Biochemist: The target is a NUDIX hydrolase from Propionibacterium.

Target sequence: MTTPDFVLRLRAAIGHDPLWLIGASAIVLRPGDTGQQVLLGKRSDSGRWSSIDGIVEPGEAPEETAVRECLEETELAVEVERLVMTGVLGPIRYPNGDVCSFVDHVFRCHVTGGRAGTGDRENTAVRWFGVDTLPADIDPVVVRRIRVAVENPREVVLAGRYPEYA

Starting binder: GEEELARFRARAAQMTPEQLRALLPIVDKEADEAKAELKKRGNGRAYPRDPGWKPKVALRTKGNMIEQELAK

Co-folded model of the target and the binder:
Amino acid sequence: MTTPDFVLRLRAAIGHDPLWLIGASAIVLRPGDTGQQVLLGKRSDSGRWSSIDGIVEPGEAPEETAVRECLEETELAVEVERLVMTGVLGPIRYPNGDVCSFVDHVFRCHVTGGRAGTGDRENTAVRWFGVDTLPADIDPVVVRRIRVAVENPREVVLAGRYPEYA
Amino acid sequence: GEEELARFRARAAQMTPEQLRALLPIVDKEADEAKAELKKRGNGRAYPRDPGWKPKVALRTKGNMIEQELAK
């Protein structure tokens, strides 16, 4: 997992103390033969399948982060259709002692160009899955993000604190 | 732009599988170089606002078109 420079600089100043970060999650959907498909990456660090997620950098809007991370991690250009959910992930304690919580922003997206592949070392595989046939080795919060994005409700879902991390 | 990609698709549709297999690594190398330049300018990140973004995406889109033709 690549930690942004600005986070490394913050850690140099505050050590392992709790840090609030802004997260962006891209749920990239496309039509398939038997229904909608979602783009997932198999994480290098965990071996689990996940949506395309990233940390919002200073001066960047969360939807810009979603687009940037898709290109960097999967080689795909995407367009953000809308925000579908916000919530809080964490606190998460990492093995090195760092504690982070994230304000999560979940975007429904579609492909506008590129060619799917592992764009960096964040994922060992990038693959399309049917939304009804998701892989077993997937974080429940990612399943929730996918379901909300597929449902595409009129109102943004205000998830509060995600119970999967409470 | 879109016109350039449409012309490329038309050219790829007229190429033999051998020509397509020879072209794909060339287009991929150009795309890799374009991504490296984006990251150099962005201090390790490839930002959508960078003017090199769309050309890099176009190169990967051409690679996808080649693969689609080869799958026929």

Structural biologist: Every structure and outcome here is a computational prediction, and none is an experimental measurement.

Biochemist: What does Lys35Ala+Asn64Asp do to the binder?

Structural biologist: Predicted affinity decreases sharply, and the variant has no reliable docked position. In the starting design, Lys35 on helix 2 forms a salt bridge with the target's Glu75 and hydrogen-bonds to the backbone of Glu72 and Gly119. Alanine can do none of that. Asn64, on helix 3, rests against the target's Arg115, which an aspartate might seem to suit, but the edits cannot be judged separately.

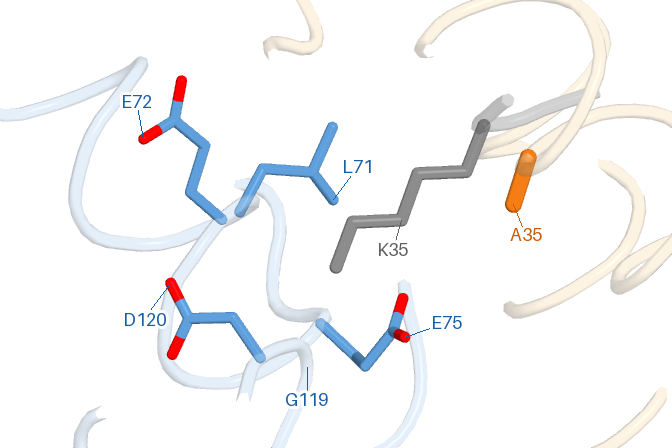
Lys35Ala near the target's Glu72, Glu75 and Gly119, with the old side chain gray, the new one orange and target residues blue. These views use one predicted model apiece and draw its polar contacts as dashes; the description keeps to bonds found in a majority of the models.

Biochemist: And Tyr47Phe?

Structural biologist: It scores above the starting design and becomes the current lead. Tyr47, in the binder's loop before helix 3, hydrogen-bonds to the target's Glu57 and lies against Arg68. Phenylalanine gives up that bond but touches both residues, while the binder's Lys35 gains contact with Glu72. The ring appears to matter more than the hydroxyl.

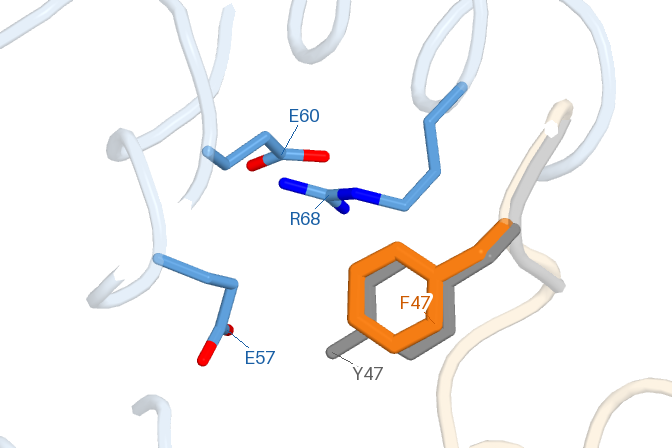
Tyr47Phe with the target's Glu57, Glu60 and Arg68.

Biochemist: With Phe47 in place, what about Lys35Glu?

Structural biologist: Predicted affinity falls steeply, and no binding mode is convincing. This puts a negative charge where lysine paired with the target's Glu75 and donated hydrogen bonds to its backbone. Repulsion and the loss of a donor are the likely causes.

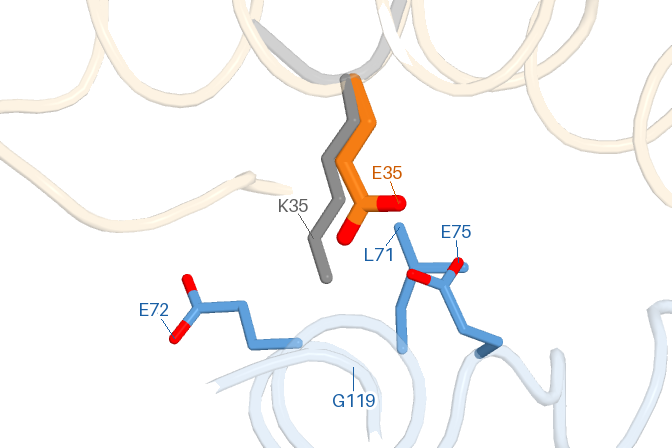
Lys35Glu, laid onto the earlier pose, near the target's Glu72, Glu75 and Gly119.

Biochemist: How does Pro48Met+Asn64Gln fare?

Structural biologist: It scores far below the current lead. The loop's Pro48 sits against the target's Val67 and Arg68, whereas methionine touches Arg68 and Leu71. Gln64 still meets Arg115. The binder's Phe47 gains contact with Leu71 and Glu72, but its Lys35 and Ala46 lose their hydrogen bonds to Glu72. Removing a rigid proline may unsettle the loop, though the glutamine could contribute too.

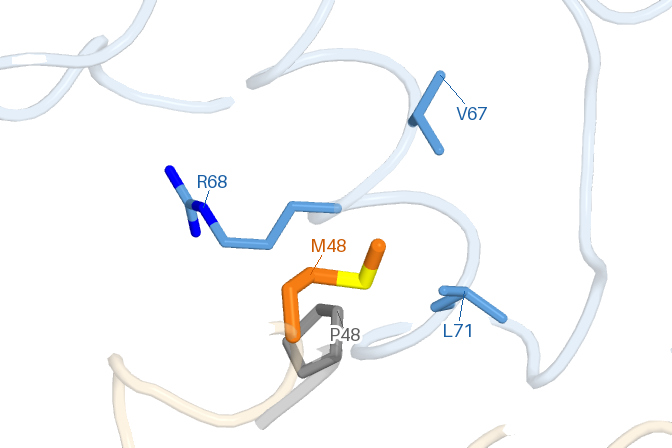
Pro48Met near the target's Val67, Arg68 and Leu71, with the old binder laid onto the new pose.

Biochemist: What happens with Ala46Gly+Thr61Ile?

Structural biologist: There is a large decrease in predicted affinity, with no dependable placement on the target. The backbone of the binder's Ala46 hydrogen-bonds to the target's Glu72. Glycine could keep that bond but may make the loop too flexible. On helix 3, Thr61 hydrogen-bonds to the target's Gly114 backbone, and isoleucine has no hydroxyl to offer. Either edit could be responsible.

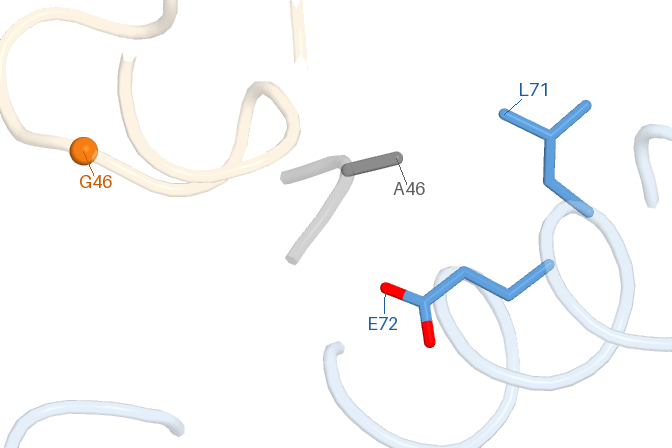
Ala46Gly, laid onto the earlier pose, beside the target's Leu71 and Glu72.

Biochemist: And Arg45Glu+Thr61Ile?

Structural biologist: This pair scores far below the current lead, and its docking is uncertain. The loop's Arg45 forms salt bridges with the target's Glu57, Glu69 and Glu72, despite lying close to the positive Arg68. A glutamate would probably be repelled by that acidic cluster. However, the Thr61 hydroxyl is also missing, so the charge reversal is not isolated.

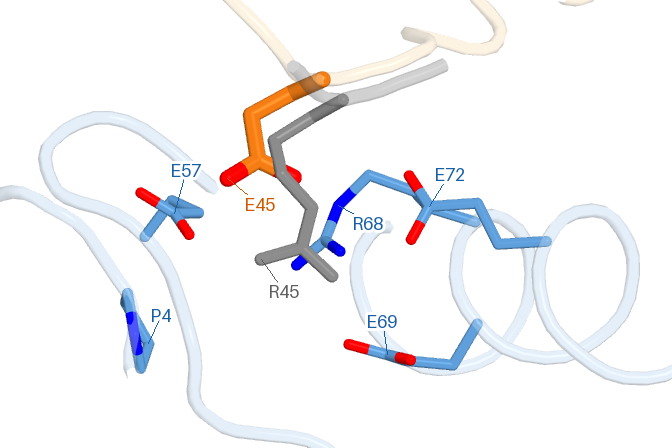
Arg45Glu, laid onto the earlier pose, among the target's Glu57, Arg68, Glu69 and Glu72.

Biochemist: What about Arg45Ala+Glu67Asp?

Structural biologist: Predicted affinity drops heavily, and no trustworthy complex emerges. Alanine brings no repulsion, but it removes the salt bridges of Arg45. The binder's Glu67, on helix 3, lies along the target's Arg115 and pairs with its charge, and the shorter aspartate may not reach as well. The loss could come from either site.

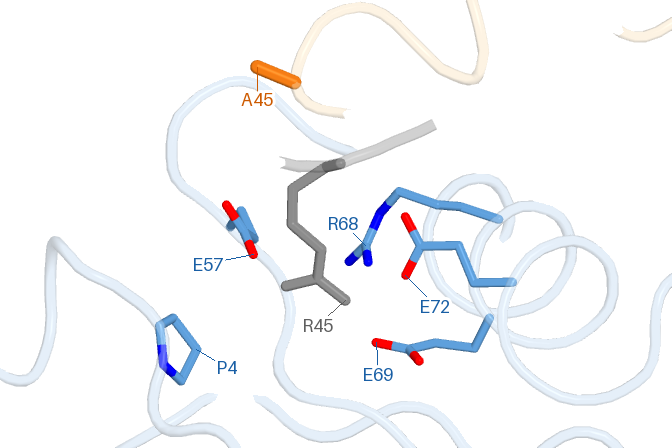
Arg45Ala with the target's Glu57, Arg68, Glu69 and Glu72.

Biochemist: How does Phe47Met+Arg49Ile compare?

Structural biologist: It scores well below the current lead, without a credible docked arrangement. Methionine replaces the flat ring lying against the target's Glu57 and Arg68 with a flexible chain. Isoleucine cannot make the salt bridge between the loop's Arg49 and the target's Glu64. Both losses plausibly matter.

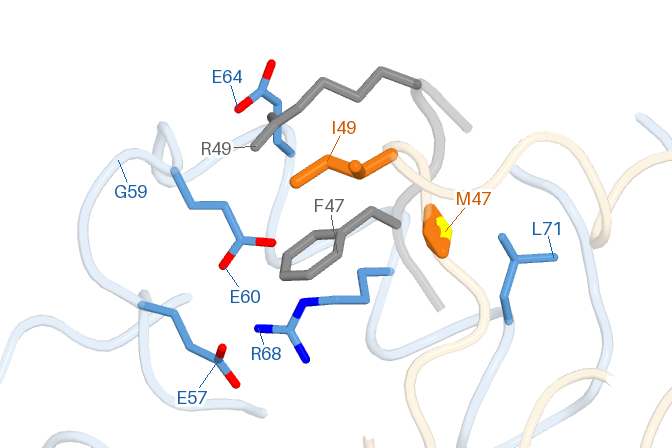
Phe47Met+Arg49Ile near the target's Glu57, Glu64 and Arg68.

Biochemist: What does Asp28Glu do?

Structural biologist: It decreases predicted affinity greatly and leaves the binder's placement unresolved. Asp28, on helix 2, forms a salt bridge with the target's Arg115. Glutamate keeps the charge and adds only a methylene, so the pairing may depend on exact geometry. The contacts alone don't explain so large an effect.

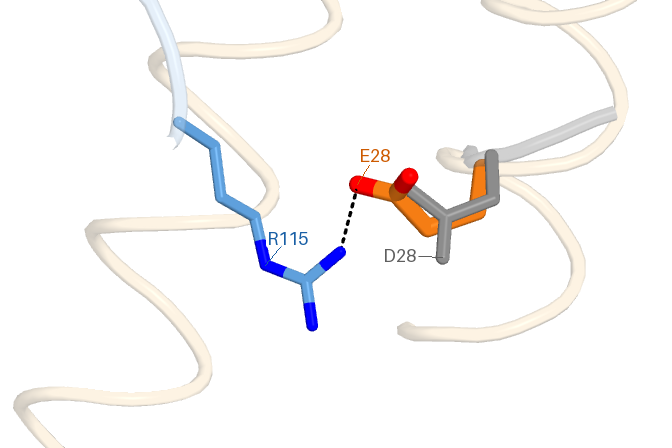
Asp28Glu beside the target's Arg115.

Biochemist: And Arg60Lys+Asn64Met?

Structural biologist: The variant scores far below the current lead, with no reliable fit. Arg60, on helix 3, forms a salt bridge with the target's Glu75 and lies against Gly114 and Arg115. Lysine retains the charge but lacks the broad, flat guanidinium group. Methionine also removes the polar amide beside the target's Arg115, so either change may be at fault.

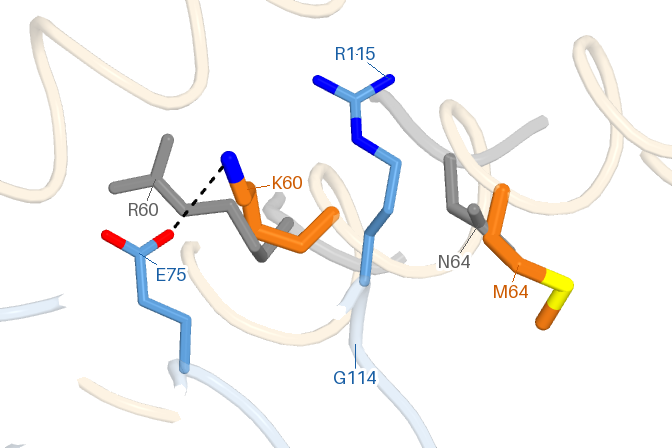
Arg60Lys+Asn64Met with the target's Glu75, Gly114 and Arg115.

Biochemist: What comes of Lys56Ser?

Structural biologist: Predicted affinity decreases. Lys56, on helix 3, touches the target's Leu71 and forms a salt bridge with Glu75, while serine makes no lasting contact. The binder's Lys35 also loses its hydrogen bond to Gly119, although its Asn43 gains one to the target's Asp5. Serine is probably too short to cover this patch.

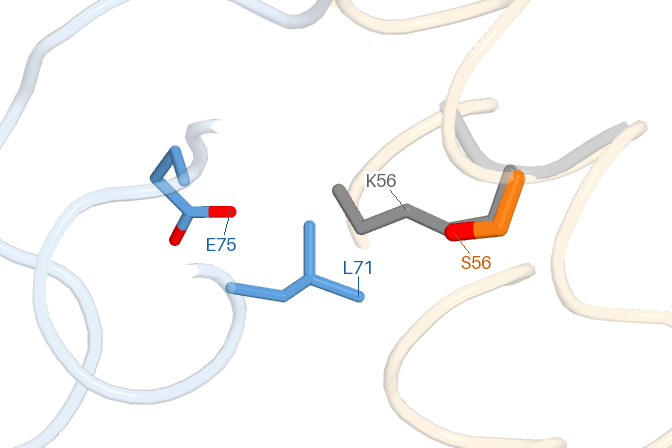
Lys56Ser near the target's Leu71 and Glu75.

Biochemist: How about Arg60Asp?

Structural biologist: It scores far below the current lead. Aspartate still touches the target's Gly114 and Arg115, and hydrogen-bonds to the Arg115 backbone, but the Glu75 salt bridge is gone. The binder shifts: its Arg49 picks up the target's Glu57 and Glu60, while its Lys35 lets go of Glu72 and Gly119. Pairing with Glu75 seems worth more than avoiding the like charge of Arg115.

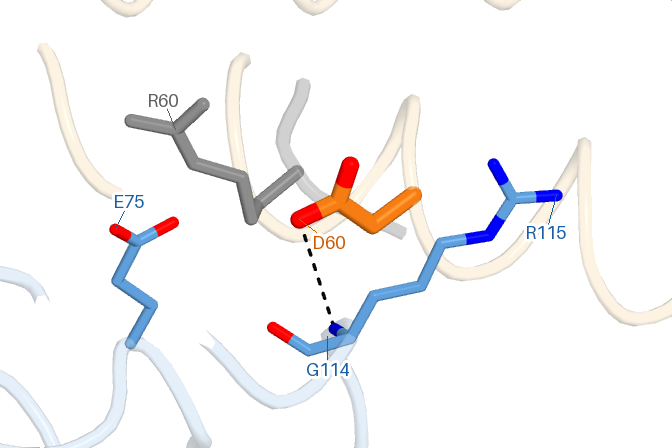
Arg60Asp with the target's Glu75, Gly114 and Arg115.

Biochemist: What is the result of Gly1Asp+Ala46Met?

Structural biologist: Predicted affinity increases, and this becomes the current lead. Met46 preserves the backbone hydrogen bond to the target's Glu72 and adds side-chain contact with Leu71 and Glu72. Meanwhile, the binder's Lys35 loses Glu72 and its Lys56 loses Leu71. Neither glycine nor aspartate at position 1 stays in touch with the target. Methionine covering a greasy leucine is the more obvious explanation, but no variant isolates it.

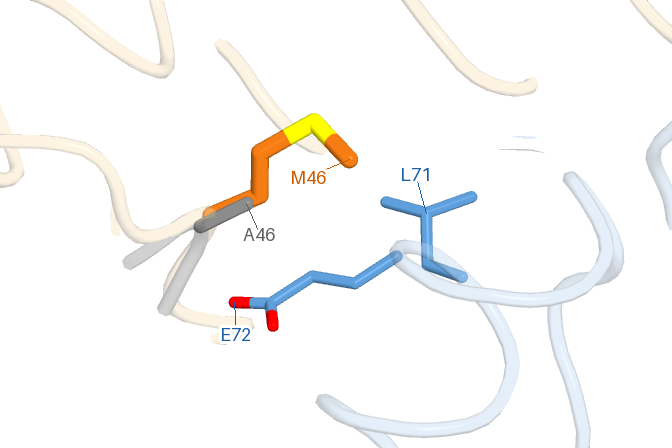
Ala46Met beside the target's Leu71 and Glu72.

Biochemist: Building on that, what about Trp53Arg+Lys56Phe?

Structural biologist: It scores far above the current lead and takes its place. On helix 3, Trp53 lay against the target's Val67, Arg68 and Leu71, whereas arginine touches only Leu71. Phe56 trades the Glu75 salt bridge for close contact with Leu71 and Glu75, and the binder's Pro48 now reaches Glu64. The ring may cover Leu71 better from position 56, while Arg53 may suit the acidic surroundings. The gain belongs to the pair.

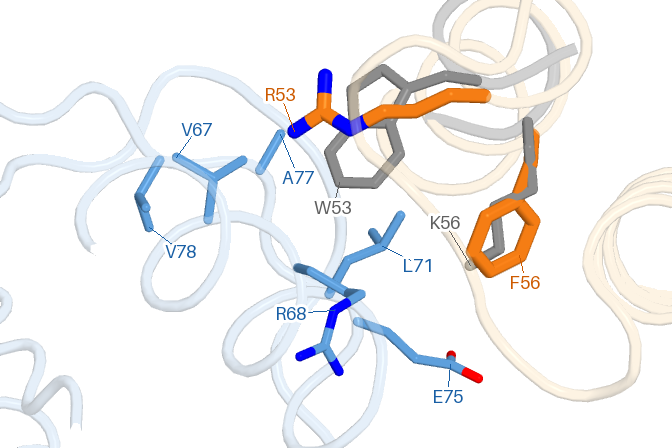
Trp53Arg+Lys56Phe near the target's Val67, Arg68, Leu71 and Glu75.

Biochemist: From there, what does Lys35Arg+Thr61Ala give?

Structural biologist: It gives a decrease in predicted affinity. Arg35 keeps the salt bridge with the target's Glu75 and hydrogen-bonds to the Glu72 backbone, but only leans on Gly119 where lysine bonded to it. Ala61 just grazes the target's Gly114, without threonine's hydrogen bond, and the binder's Val57 loses contact with Leu71. The lost backbone bonds may explain the decline, though I cannot apportion it.

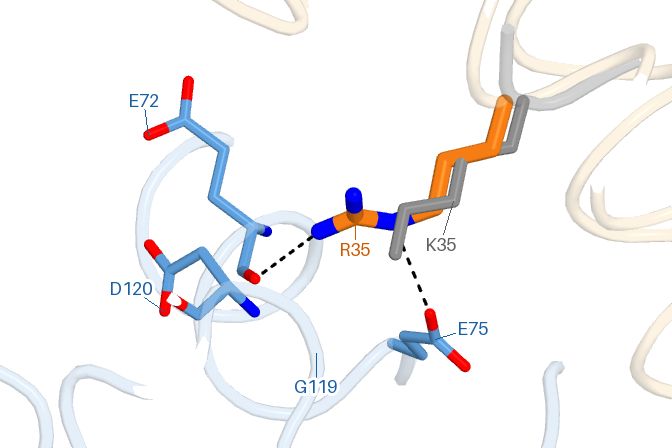
Lys35Arg with the target's Glu72, Glu75 and Gly119.

Biochemist: And Pro48Trp+Arg60Ser?

Structural biologist: That scores far below the current lead. Tryptophan meets the same target residues as proline, Glu64, Val67 and Arg68, so its bulk finds no new partner. Ser60 touches Gly114 but loses Glu75. The binder's Lys35 also loses its bond to Gly119, and its Arg45 loses Arg68 and Glu69. The disturbance spreads beyond the edited sites, and either edit could cause it.

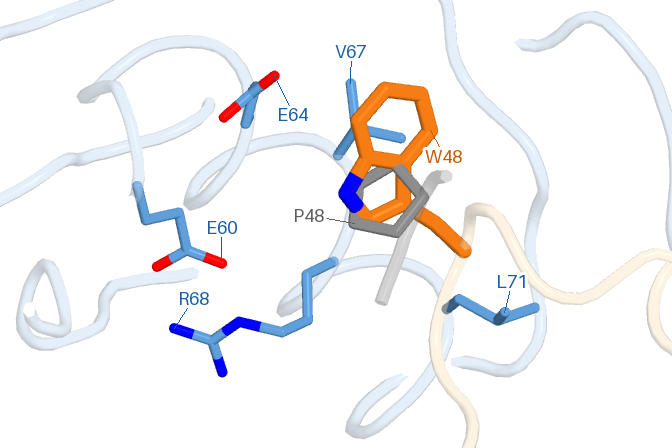
Pro48Trp against the target's Glu64, Val67 and Arg68.

Biochemist: What does Arg60Asp do now that the lead carries Met46, Arg53 and Phe56?

Structural biologist: Predicted affinity again decreases sharply, and this time the binder has no convincing position. With Phe56 in place of lysine, only Lys35 and Arg60 pair with the target's Glu75. Aspartate replaces one of those partners with a charge that probably repels it.

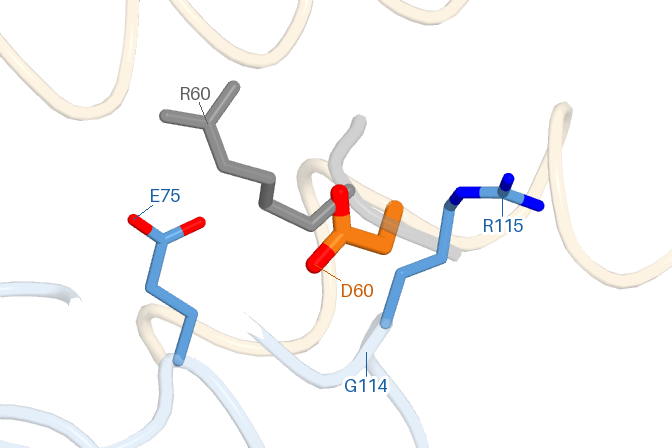
Arg60Asp near the target's Glu75, Gly114 and Arg115.

Biochemist: How does Pro48Arg+Phe56Tyr turn out?

Structural biologist: It scores below the current lead. Arg48 gains a salt bridge with the target's Glu64 and keeps Val67, but loses Arg68. Tyr56 stays on Leu71 and loses Glu75, while the binder's Phe47 gains contact with Glu57 and Glu60. The new contacts apparently fail to make up for losing proline's rigidity, phenylalanine's fit, or both.

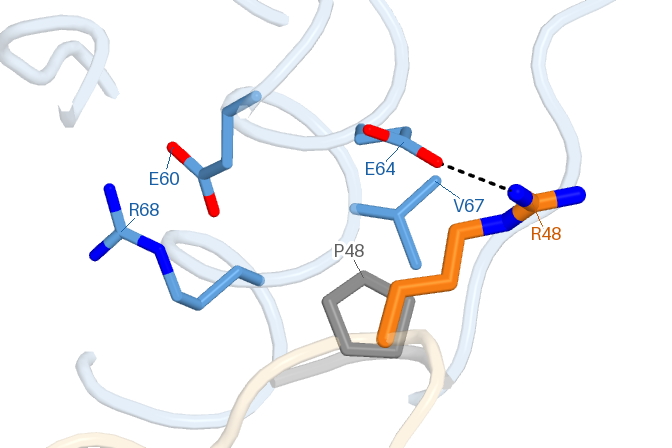
Pro48Arg with the target's Glu64, Val67 and Arg68.

Biochemist: What about Lys35Ala+Arg60Gln?

Structural biologist: Predicted affinity falls a long way, and no dependable complex forms. Both of the binder's salt bridges to the target's Glu75 are removed, along with the bond from Lys35 to the Gly119 backbone. Glutamine is polar but uncharged, so it is probably a poor substitute beside that carboxylate.

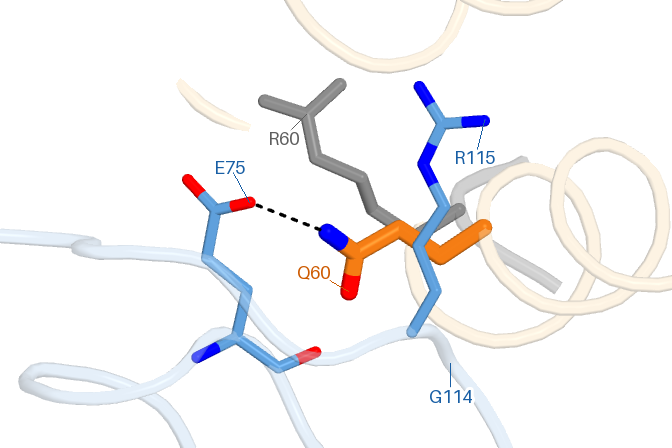
Arg60Gln beside the target's Glu75, Gly114 and Arg115.

Biochemist: Which design comes out best overall?

Structural biologist: The one carrying Gly1Asp+Ala46Met+Tyr47Phe+Trp53Arg+Lys56Phe. It scores far above the starting design, and its interface is predicted with confidence.

Final binder: DEEELARFRARAAQMTPEQLRALLPIVDKEADEAKAELKKRGNGRMFPRDPGRKPFVALRTKGNMIEQELAK

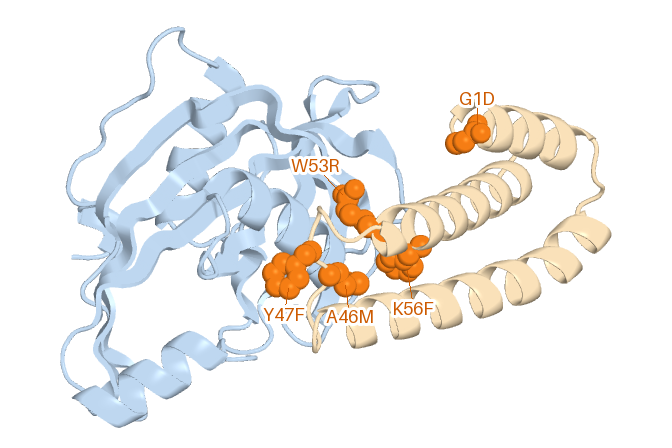
The whole final complex, with the target pale blue, the binder pale orange and side chains that differ from the start as orange spheres.

Biochemist: So what does this target want from a binder?

Structural biologist: The predictions favor positive charges facing its glutamates: the binder's Lys35 and Arg60 at Glu75, Arg45 at Glu69 and Glu72, and Arg49 at Glu64. The target's Arg115 is met by the binder's acidic Asp28 and Glu67, with Asn64 alongside, and the Gly114 backbone by the hydroxyl of Thr61.

They also favor covering the target's Leu71, here with Met46, Phe56, Val57 and Arg53, while the binder's Phe47 and Pro48 rest against Arg68.

They disfavor an acid at binder position 35 or 60, a longer acid at 28 and a side chain as small as serine at 56. Replacing Arg45, Pro48, Arg49, Thr61, Asn64 or Glu67 also accompanies lower predicted affinity, but always alongside another edit, so the case for keeping each is less certain.